# Substitutions in a minibinder against a Rodentolepis nana PWI domain-containing protein

A loop methionine, flanked by acidic residues, was the most distinctive feature of the site examined on the PWI domain-containing protein of Rodentolepis nana. The binder was a helical miniprotein of 93 residues. All structures and effects on binding described here came from a structure prediction model, and none from experiment.

Target sequence: MLTGSIITLTPKARQELEKWCVNKLSAFQTGNVDIPTLISVLCDMEEDQDVLECIESSFGKSQRVSNFSKAFVEKRANLMGATA

Starting binder sequence: SSEVREAFIDFLAEAIKELEEFIKEGGSRKEFKEKLAEFSKSSGFNDFLIYFKEVRKEMTKLIRELIRNGRDKEIKIGLFKLFNMLNQRAASQ

Structure prediction before any mutation:
Amino acid sequence: MLTGSIITLTPKARQELEKWCVNKLSAFQTGNVDIPTLISVLCDMEEDQDVLECIESSFGKSQRVSNFSKAFVEKRANLMGATA
Amino acid sequence: SSEVREAFIDFLAEAIKELEEFIKEGGSRKEFKEKLAEFSKSSGFNDFLIYFKEVRKEMTKLIRELIRNGRDKEIKIGLFKLFNMLNQRAASQ
């Protein structure tokens, strides 16, 4: 069950986050990962650990994956702060 | 073909129902992941993989729609992990 504190991005902020993700993930050469679906799932995650787990299930564990996870959490927080 | 597509949709509906019942019964996130891992090793999953390989492009679209269309977030995560396993095993190169 999700908490109610900062669960949803505005549609514009979500679109911005999705666009950012496309740009950042374009550098990943990862075989058969469905990037549009991954981005949709990530944007629904609230907890940092869930974000990391989804990225790791797609690309494996690596410093690049850890760096992207942190950047995603930071970007999402900035976009949610702009709407708050 | 149409018959393979319908069998695939029926299988996904049953998998979603089982996951929803597990969550309703208060299963932990760890137990949920363990159940997905067990499912991925089952003979039913191997039959499902055969259907997926036959109509991969069309079924990928359907799975994307199921994941995106407002399902419970735990169900979305589970379906996404299952989808990753399908793609990896189907791509065996």
């Amino acid at each position: 069950m999700l908490t109610g504190s900062i669960i949803t991005l505005t549609p514009k902020a979500r679109q911005e986050l999705e666009k950012w993700c496309v740009n950042k993930l374009s550098a990943f050469q990862t075989g058969n990962v469905d990037i549009p679906t991954l981005i949709s799932v990530l944007c629904d995650m609230e907890e940092d650990q869930d974000v990391l787990e989804c990225i790791e299930s797609s690309f494996g564990k690596s410093q690049r994956v850890s760096n992207f996870s942190k950047a995603f959490v930071e970007k999402r927080a900035n976009l949610m702060g702009a709407t708050a | 073909s149409s018959e393979v597509r319908e069998a695939f949709i029926d299988f996904l509906a049953e998998a979603i129902k089982e996951l929803e019942e597990f969550i309703k019964e208060g299963g932990s996130r760890k137990e949920f992941k363990e159940k997905l891992a067990e499912f991925s090793k089952s003979s039913g999953f191997n039959d499902f993989l055969i259907y997926f390989k036959e109509v991969r492009k069309e079924m990928t679209k359907l799975i994307r729609e199921l994941i995106r269309n407002g399902r419970d977030k735990e169900i979305k995560i589970g379906l996404f992990k299952l989808f990753n396993m399908l793609n990896q095993r189907a791509a065996s190169q």

Each mutant was built on, and compared with, the best design up to that point, called the parent sequence. All substitutions were in the binder, and target residues are identified as such.

## 1. I77K

I77K, in helix 5, was predicted to be advantageous and was retained. The starting design could not be placed reliably on the target, whereas in the mutant K77 lay against target M45 and C54 and formed salt bridges with target D50 and E53. Lysine probably suited this mixed surface because it carries a positive charge at the end of a nonpolar stem.

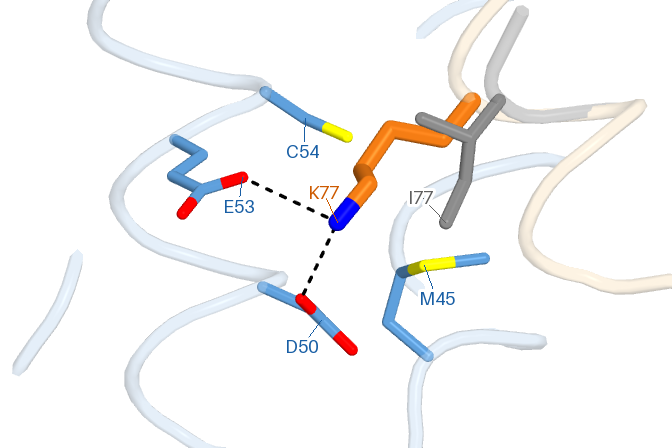
I77K with target M45, D50, E53 and C54, showing the old side chain in gray, the new one in orange and target residues in blue. These views use one predicted model apiece and draw its polar contacts as dashes; only those that persist from model to model count as bonds in the text.

## 2. N87Q

The helix 5 substitution N87Q was predicted to be damaging and was discarded. N87 had only grazed target N32 and D34, yet with the longer amide the binder no longer had a reliable placement. Such light contacts did not explain the loss.

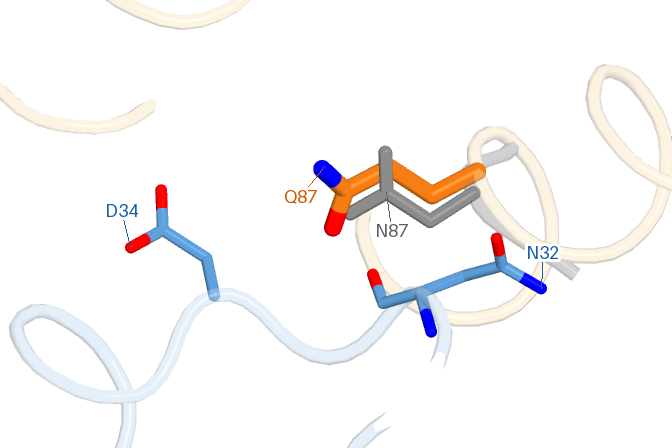
N87Q with target N32 and D34.

## 3. K81I

K81I, also in helix 5, was predicted to be advantageous and entered the parent sequence. K81 had formed a salt bridge with target E53, while I81 merely brushed target S57. Binder R29 gained packing against target Q49, and binder N84 lost a hydrogen bond to the target S57 backbone. The salt bridge appeared dispensable, and the benefit may have come from a shift in the wider interface.

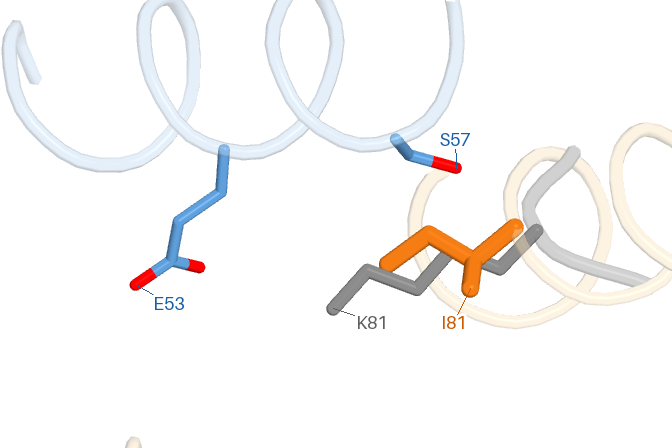
K81I with target E53 and S57.

## 4. R68Q and F80Y

Together, R68Q in helix 4 and F80Y in helix 5 were predicted to be severely damaging, and neither was kept. Position 68 remained in marginal contact with target S40 and now also grazed target T37. Y80 preserved the packing of phenylalanine against target T37, L38, V41 and C54, and added a hydrogen bond to target S58. A hydroxyl may have been costly in this largely nonpolar patch, but its effect could not be separated from the loss of arginine.

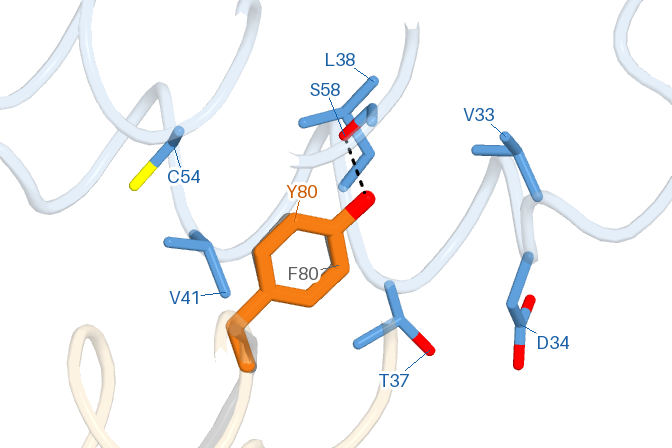
F80Y with target T37, L38, V41, C54, S58 and nearby residues.

## 5. K73L

K73L, in helix 5, was predicted to be tolerated, with essentially no change, so the parent sequence stood. Lysine had rested against target M45 and E46, and leucine kept those contacts while reaching target D44. An aliphatic side chain apparently served about as well here without a charge.

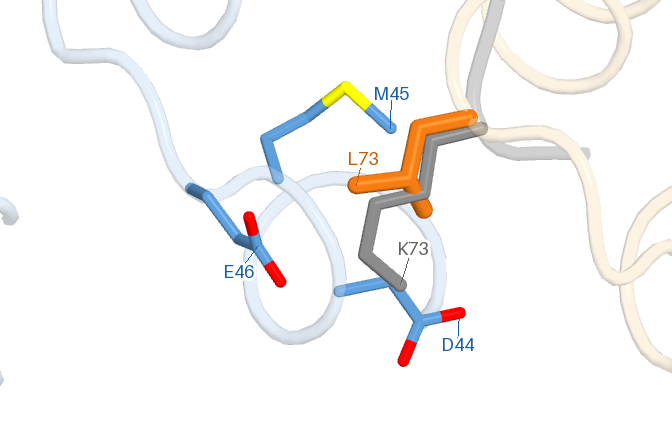
K73L with target D44, M45 and E46.

## 6. I50V, N87Q and Q88N

A mutant combining I50V in helix 3 with N87Q and Q88N in helix 5 was predicted to be damaging and was dropped. Position 50 had no persistent target contact in either form. Packing between position 87 and target N32 dwindled to a light touch, and the shorter N88 lost the hydrogen bond that Q88 had made to the target S57 backbone. Amide length may have mattered at either position.

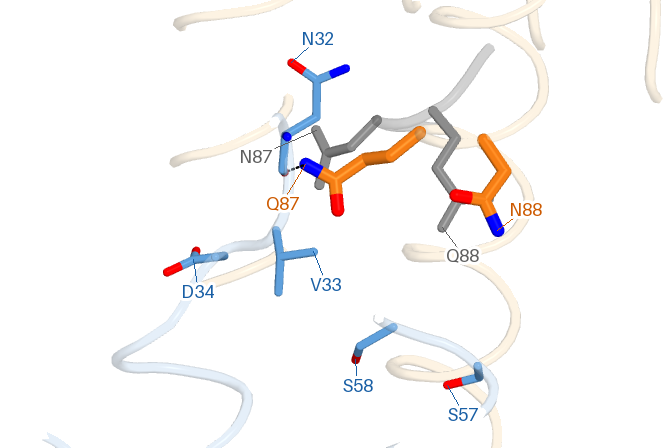
Q88N and N87Q with target N32, V33, D34, S57 and S58.

## 7. F83Y and N87Q

Pairing F83Y with N87Q in helix 5 was predicted to be damaging, leaving the parent sequence unchanged. F83 had leaned on target D34, and Y83 added a hydrogen bond to that residue and packing against target T37. Q87 again made looser contact with target N32 than asparagine had. Given the earlier result for N87Q alone, it could have masked any benefit from tyrosine.

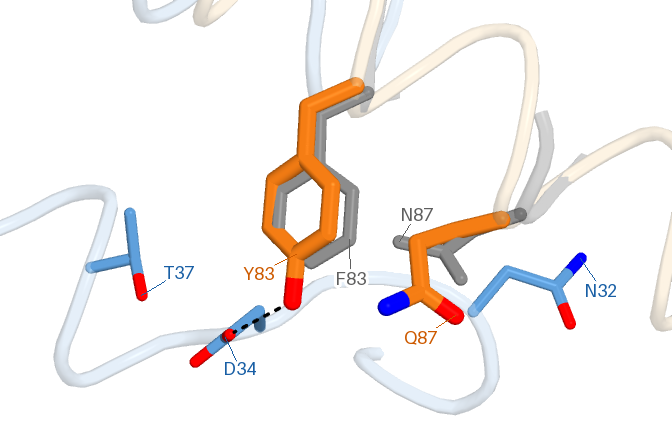
F83Y and N87Q with target N32, D34 and T37.

## 8. K73N and E74R

The adjacent helix 5 substitutions K73N and E74R were predicted to be advantageous, and both were carried forward. N73 stayed against target M45, gave up contact with target E46 and formed a hydrogen bond to the target D44 backbone. E74 had placed a negative charge near target D50, whereas R74 made no lasting target contact. The new hydrogen bond, relief of repulsion or both could have accounted for the gain.

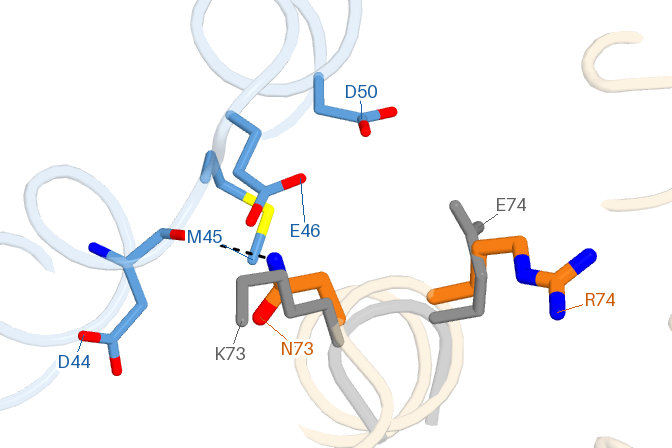
K73N and E74R with target D44, M45, E46 and D50.

## 9. K77M, Q88D and A91D

K77M, Q88D and A91D, all in helix 5, were jointly predicted to be damaging and were rejected. M77 lay against target M45, D50, E53 and C54 but could not form the salt bridges of lysine. D88 lost faint contacts with target N32, S57 and S58, while D91 met target N32 more closely than alanine had. Removing a positive charge and adding negative ones plausibly suited this acidic target poorly, although no substitution was isolated.

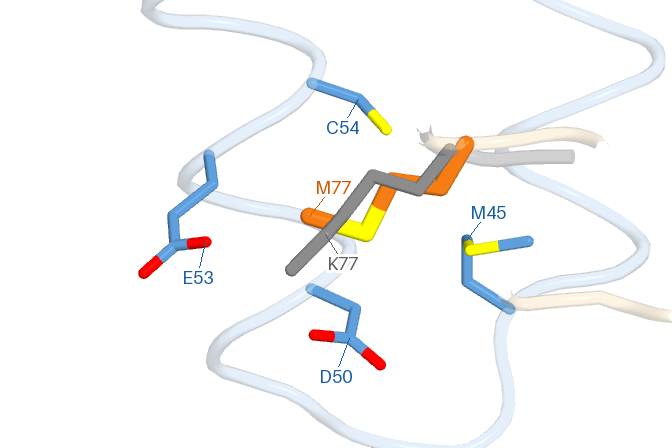
K77M with target M45, D50, E53 and C54.

## 10. N84A and N87Q

With N84A and N87Q in helix 5, the change was predicted to be damaging and was not adopted. Alanine rested on target S57 but lacked the amide through which N84 had hydrogen-bonded to target S57 and S58. Position 87 remained peripheral. Binder K33 gained a salt bridge to target E53, and binder K77 gained packing against target M45 and E53. These gains seemingly failed to offset the lost hydrogen bonds, N87Q or both.

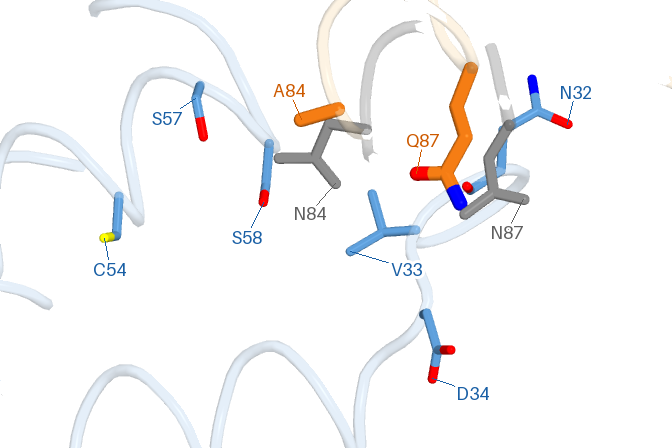
N84A and N87Q with target N32, V33, D34, C54, S57 and S58.

## 11. N87Q

Introduced alone into the current parent sequence, N87Q was again predicted to be damaging and was set aside. Both amides only skimmed target N32 and D34, so the contacts offered no explanation.

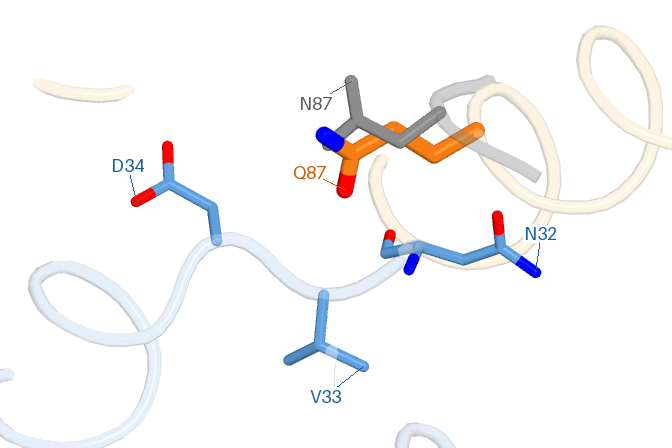
N87Q with target N32, V33 and D34.

## 12. A37D, I50V and F83Y

The combination of A37D in helix 2, I50V in helix 3 and F83Y in helix 5 was predicted to be advantageous and became the parent sequence. Positions 37 and 50 had no stable target contact before or after. Y83 kept the ring against target D34 and T37 and hydrogen-bonded to that aspartate. Binder K76, I81 and A91 gained packing against target M45, S57 and N32, respectively. A hydroxyl paired with an acidic residue was the most direct explanation, though indirect effects of the other substitutions remained possible.

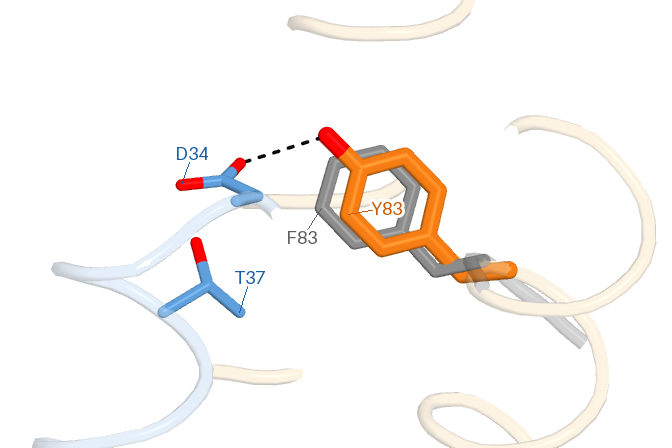
F83Y with target D34 and T37.

## 13. R68N

In helix 4, R68N was predicted to be damaging, so arginine stayed. R68 had hydrogen-bonded to target T37, whereas N68 scarcely reached target S40. Binder K76 also lost its packing against target D44 and M45. Asparagine was probably too short to span the gap that arginine had bridged.

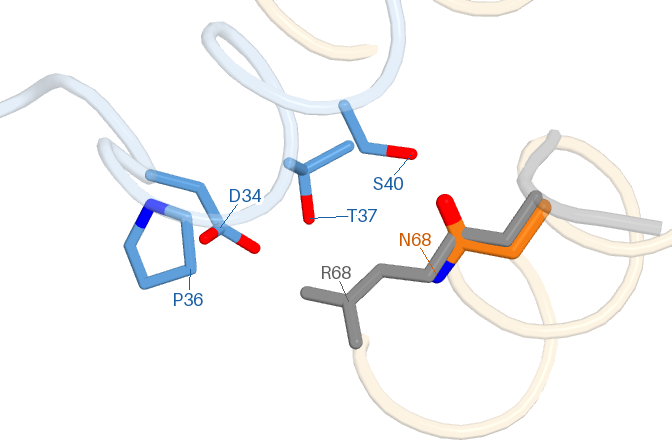
R68N with target D34, P36, T37 and S40.

## 14. Y83I

Y83I, in helix 5, was predicted to be damaging and was not retained. Isoleucine lost both the hydrogen bond to target D34 and the packing against target D34 and T37. Binder R56, T60 and R64 gained contacts with target N32, D34 and T37, respectively, but binder K76 and A91 lost packing. The position appeared to need the reach of an aromatic ring.

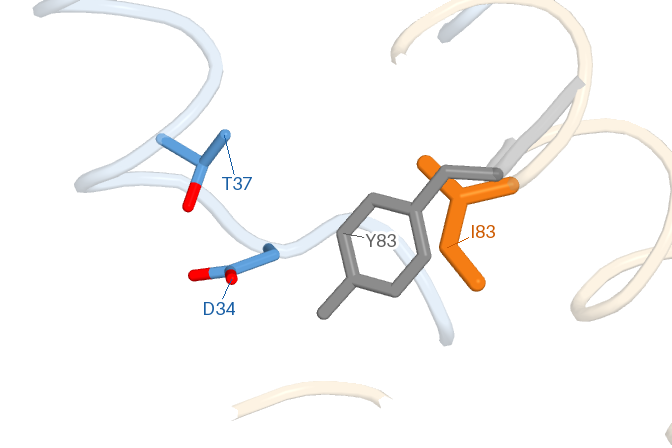
Y83I with target D34 and T37.

## 15. R64G and N87Q

R64G in helix 4, together with N87Q in helix 5, was predicted to be advantageous, and both were kept. Glycine gave up a salt bridge with target D34 and only grazed target D34 and T37, while position 87 still brushed target N32. Binder R68, N73 and K77 gained packing against target S40, D44 and E53, respectively, whereas binder K76, K77 and I81 lost it against target M45, C54 and S57. Since N87Q alone had been unfavorable in earlier backgrounds, R64G was the likelier contributor, perhaps because removing bulk let the helices settle differently.

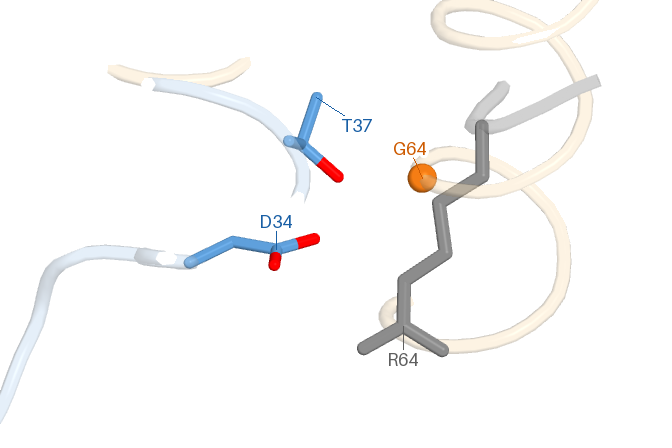
R64G with target D34 and T37.

## 16. G64R and N84Y

Combining G64R in helix 4 with N84Y in helix 5 was predicted to be severely damaging, and the mutant was discarded. R64 regained its salt bridge with target D34 and engaged target T37, while binder R68 lost its contacts with target T37 and S40. Y84 lay against target S57 and S58 and bonded to the latter's backbone, but the hydrogen bond to target S57 disappeared. Competition between the arginines or crowding by the ring could have been responsible.

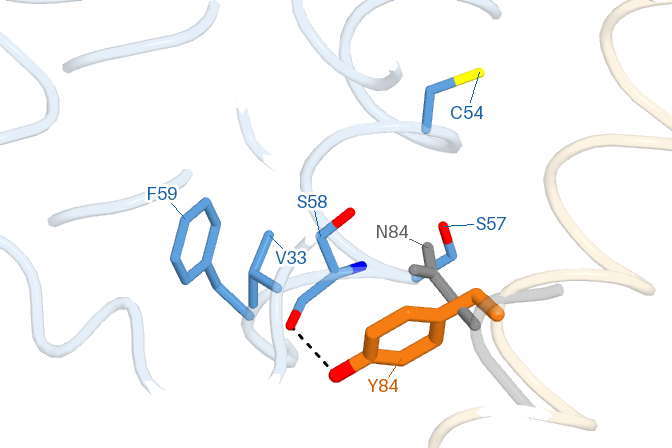
N84Y with target V33, C54, S57, S58 and F59.

## Final design and preferences of the target

Mutant 15 was the best design overall, with a confidently modelled interface and a large predicted advantage over the start. It carried A37D, I50V, R64G, K73N, E74R, I77K, K81I, F83Y and N87Q.

Final binder sequence: SSEVREAFIDFLAEAIKELEEFIKEGGSRKEFKEKLDEFSKSSGFNDFLVYFKEVRKEMTKLIGELIRNGRDNRIKKGLFILYNMLQQRAASQ

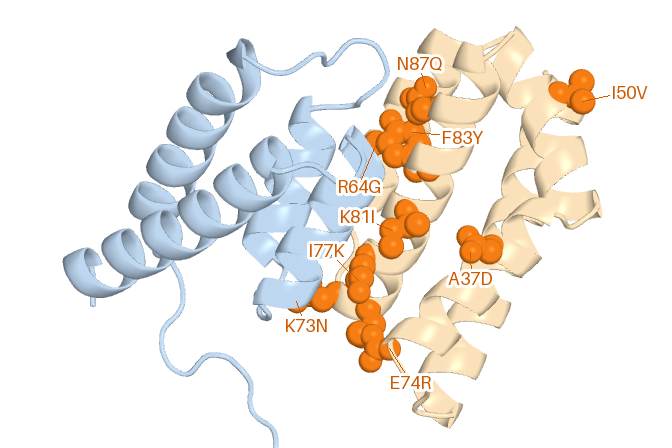
The final complex, with the target in pale blue, the binder in pale orange and side chains that differ from the start as orange spheres.

The predictions favored an interface carried mainly by binder helix 5. At its center, phenylalanine at position 80 covered target T37, L38, V41 and C54, and tyrosine at 83 met target D34 and T37. Long basic side chains matched the acidic surface: binder K77 paired with target D50 and E53, binder K76 with target D44, and binder R29, from helix 2, with target E47, D50 and E53. Amides supplied flanking hydrogen bonds, from binder N73 to target D44, binder N84 to target S57 and S58, and binder Q88 to target S57. From helix 4, arginines at 56 and 68 reached target N32 and T37, respectively.

The predictions disfavored asparagine at 68, isoleucine at 83 and, as a lone substitution, glutamine at 87. Less certainly, because the substitutions came in combinations, they argued against tyrosine at 80, an acid at 74, loss of charge at 77 and replacement of the amides at 84 and 88. They also gave no reason to pursue every possible salt bridge, since designs that gave up those at 64 and 81 were preferred.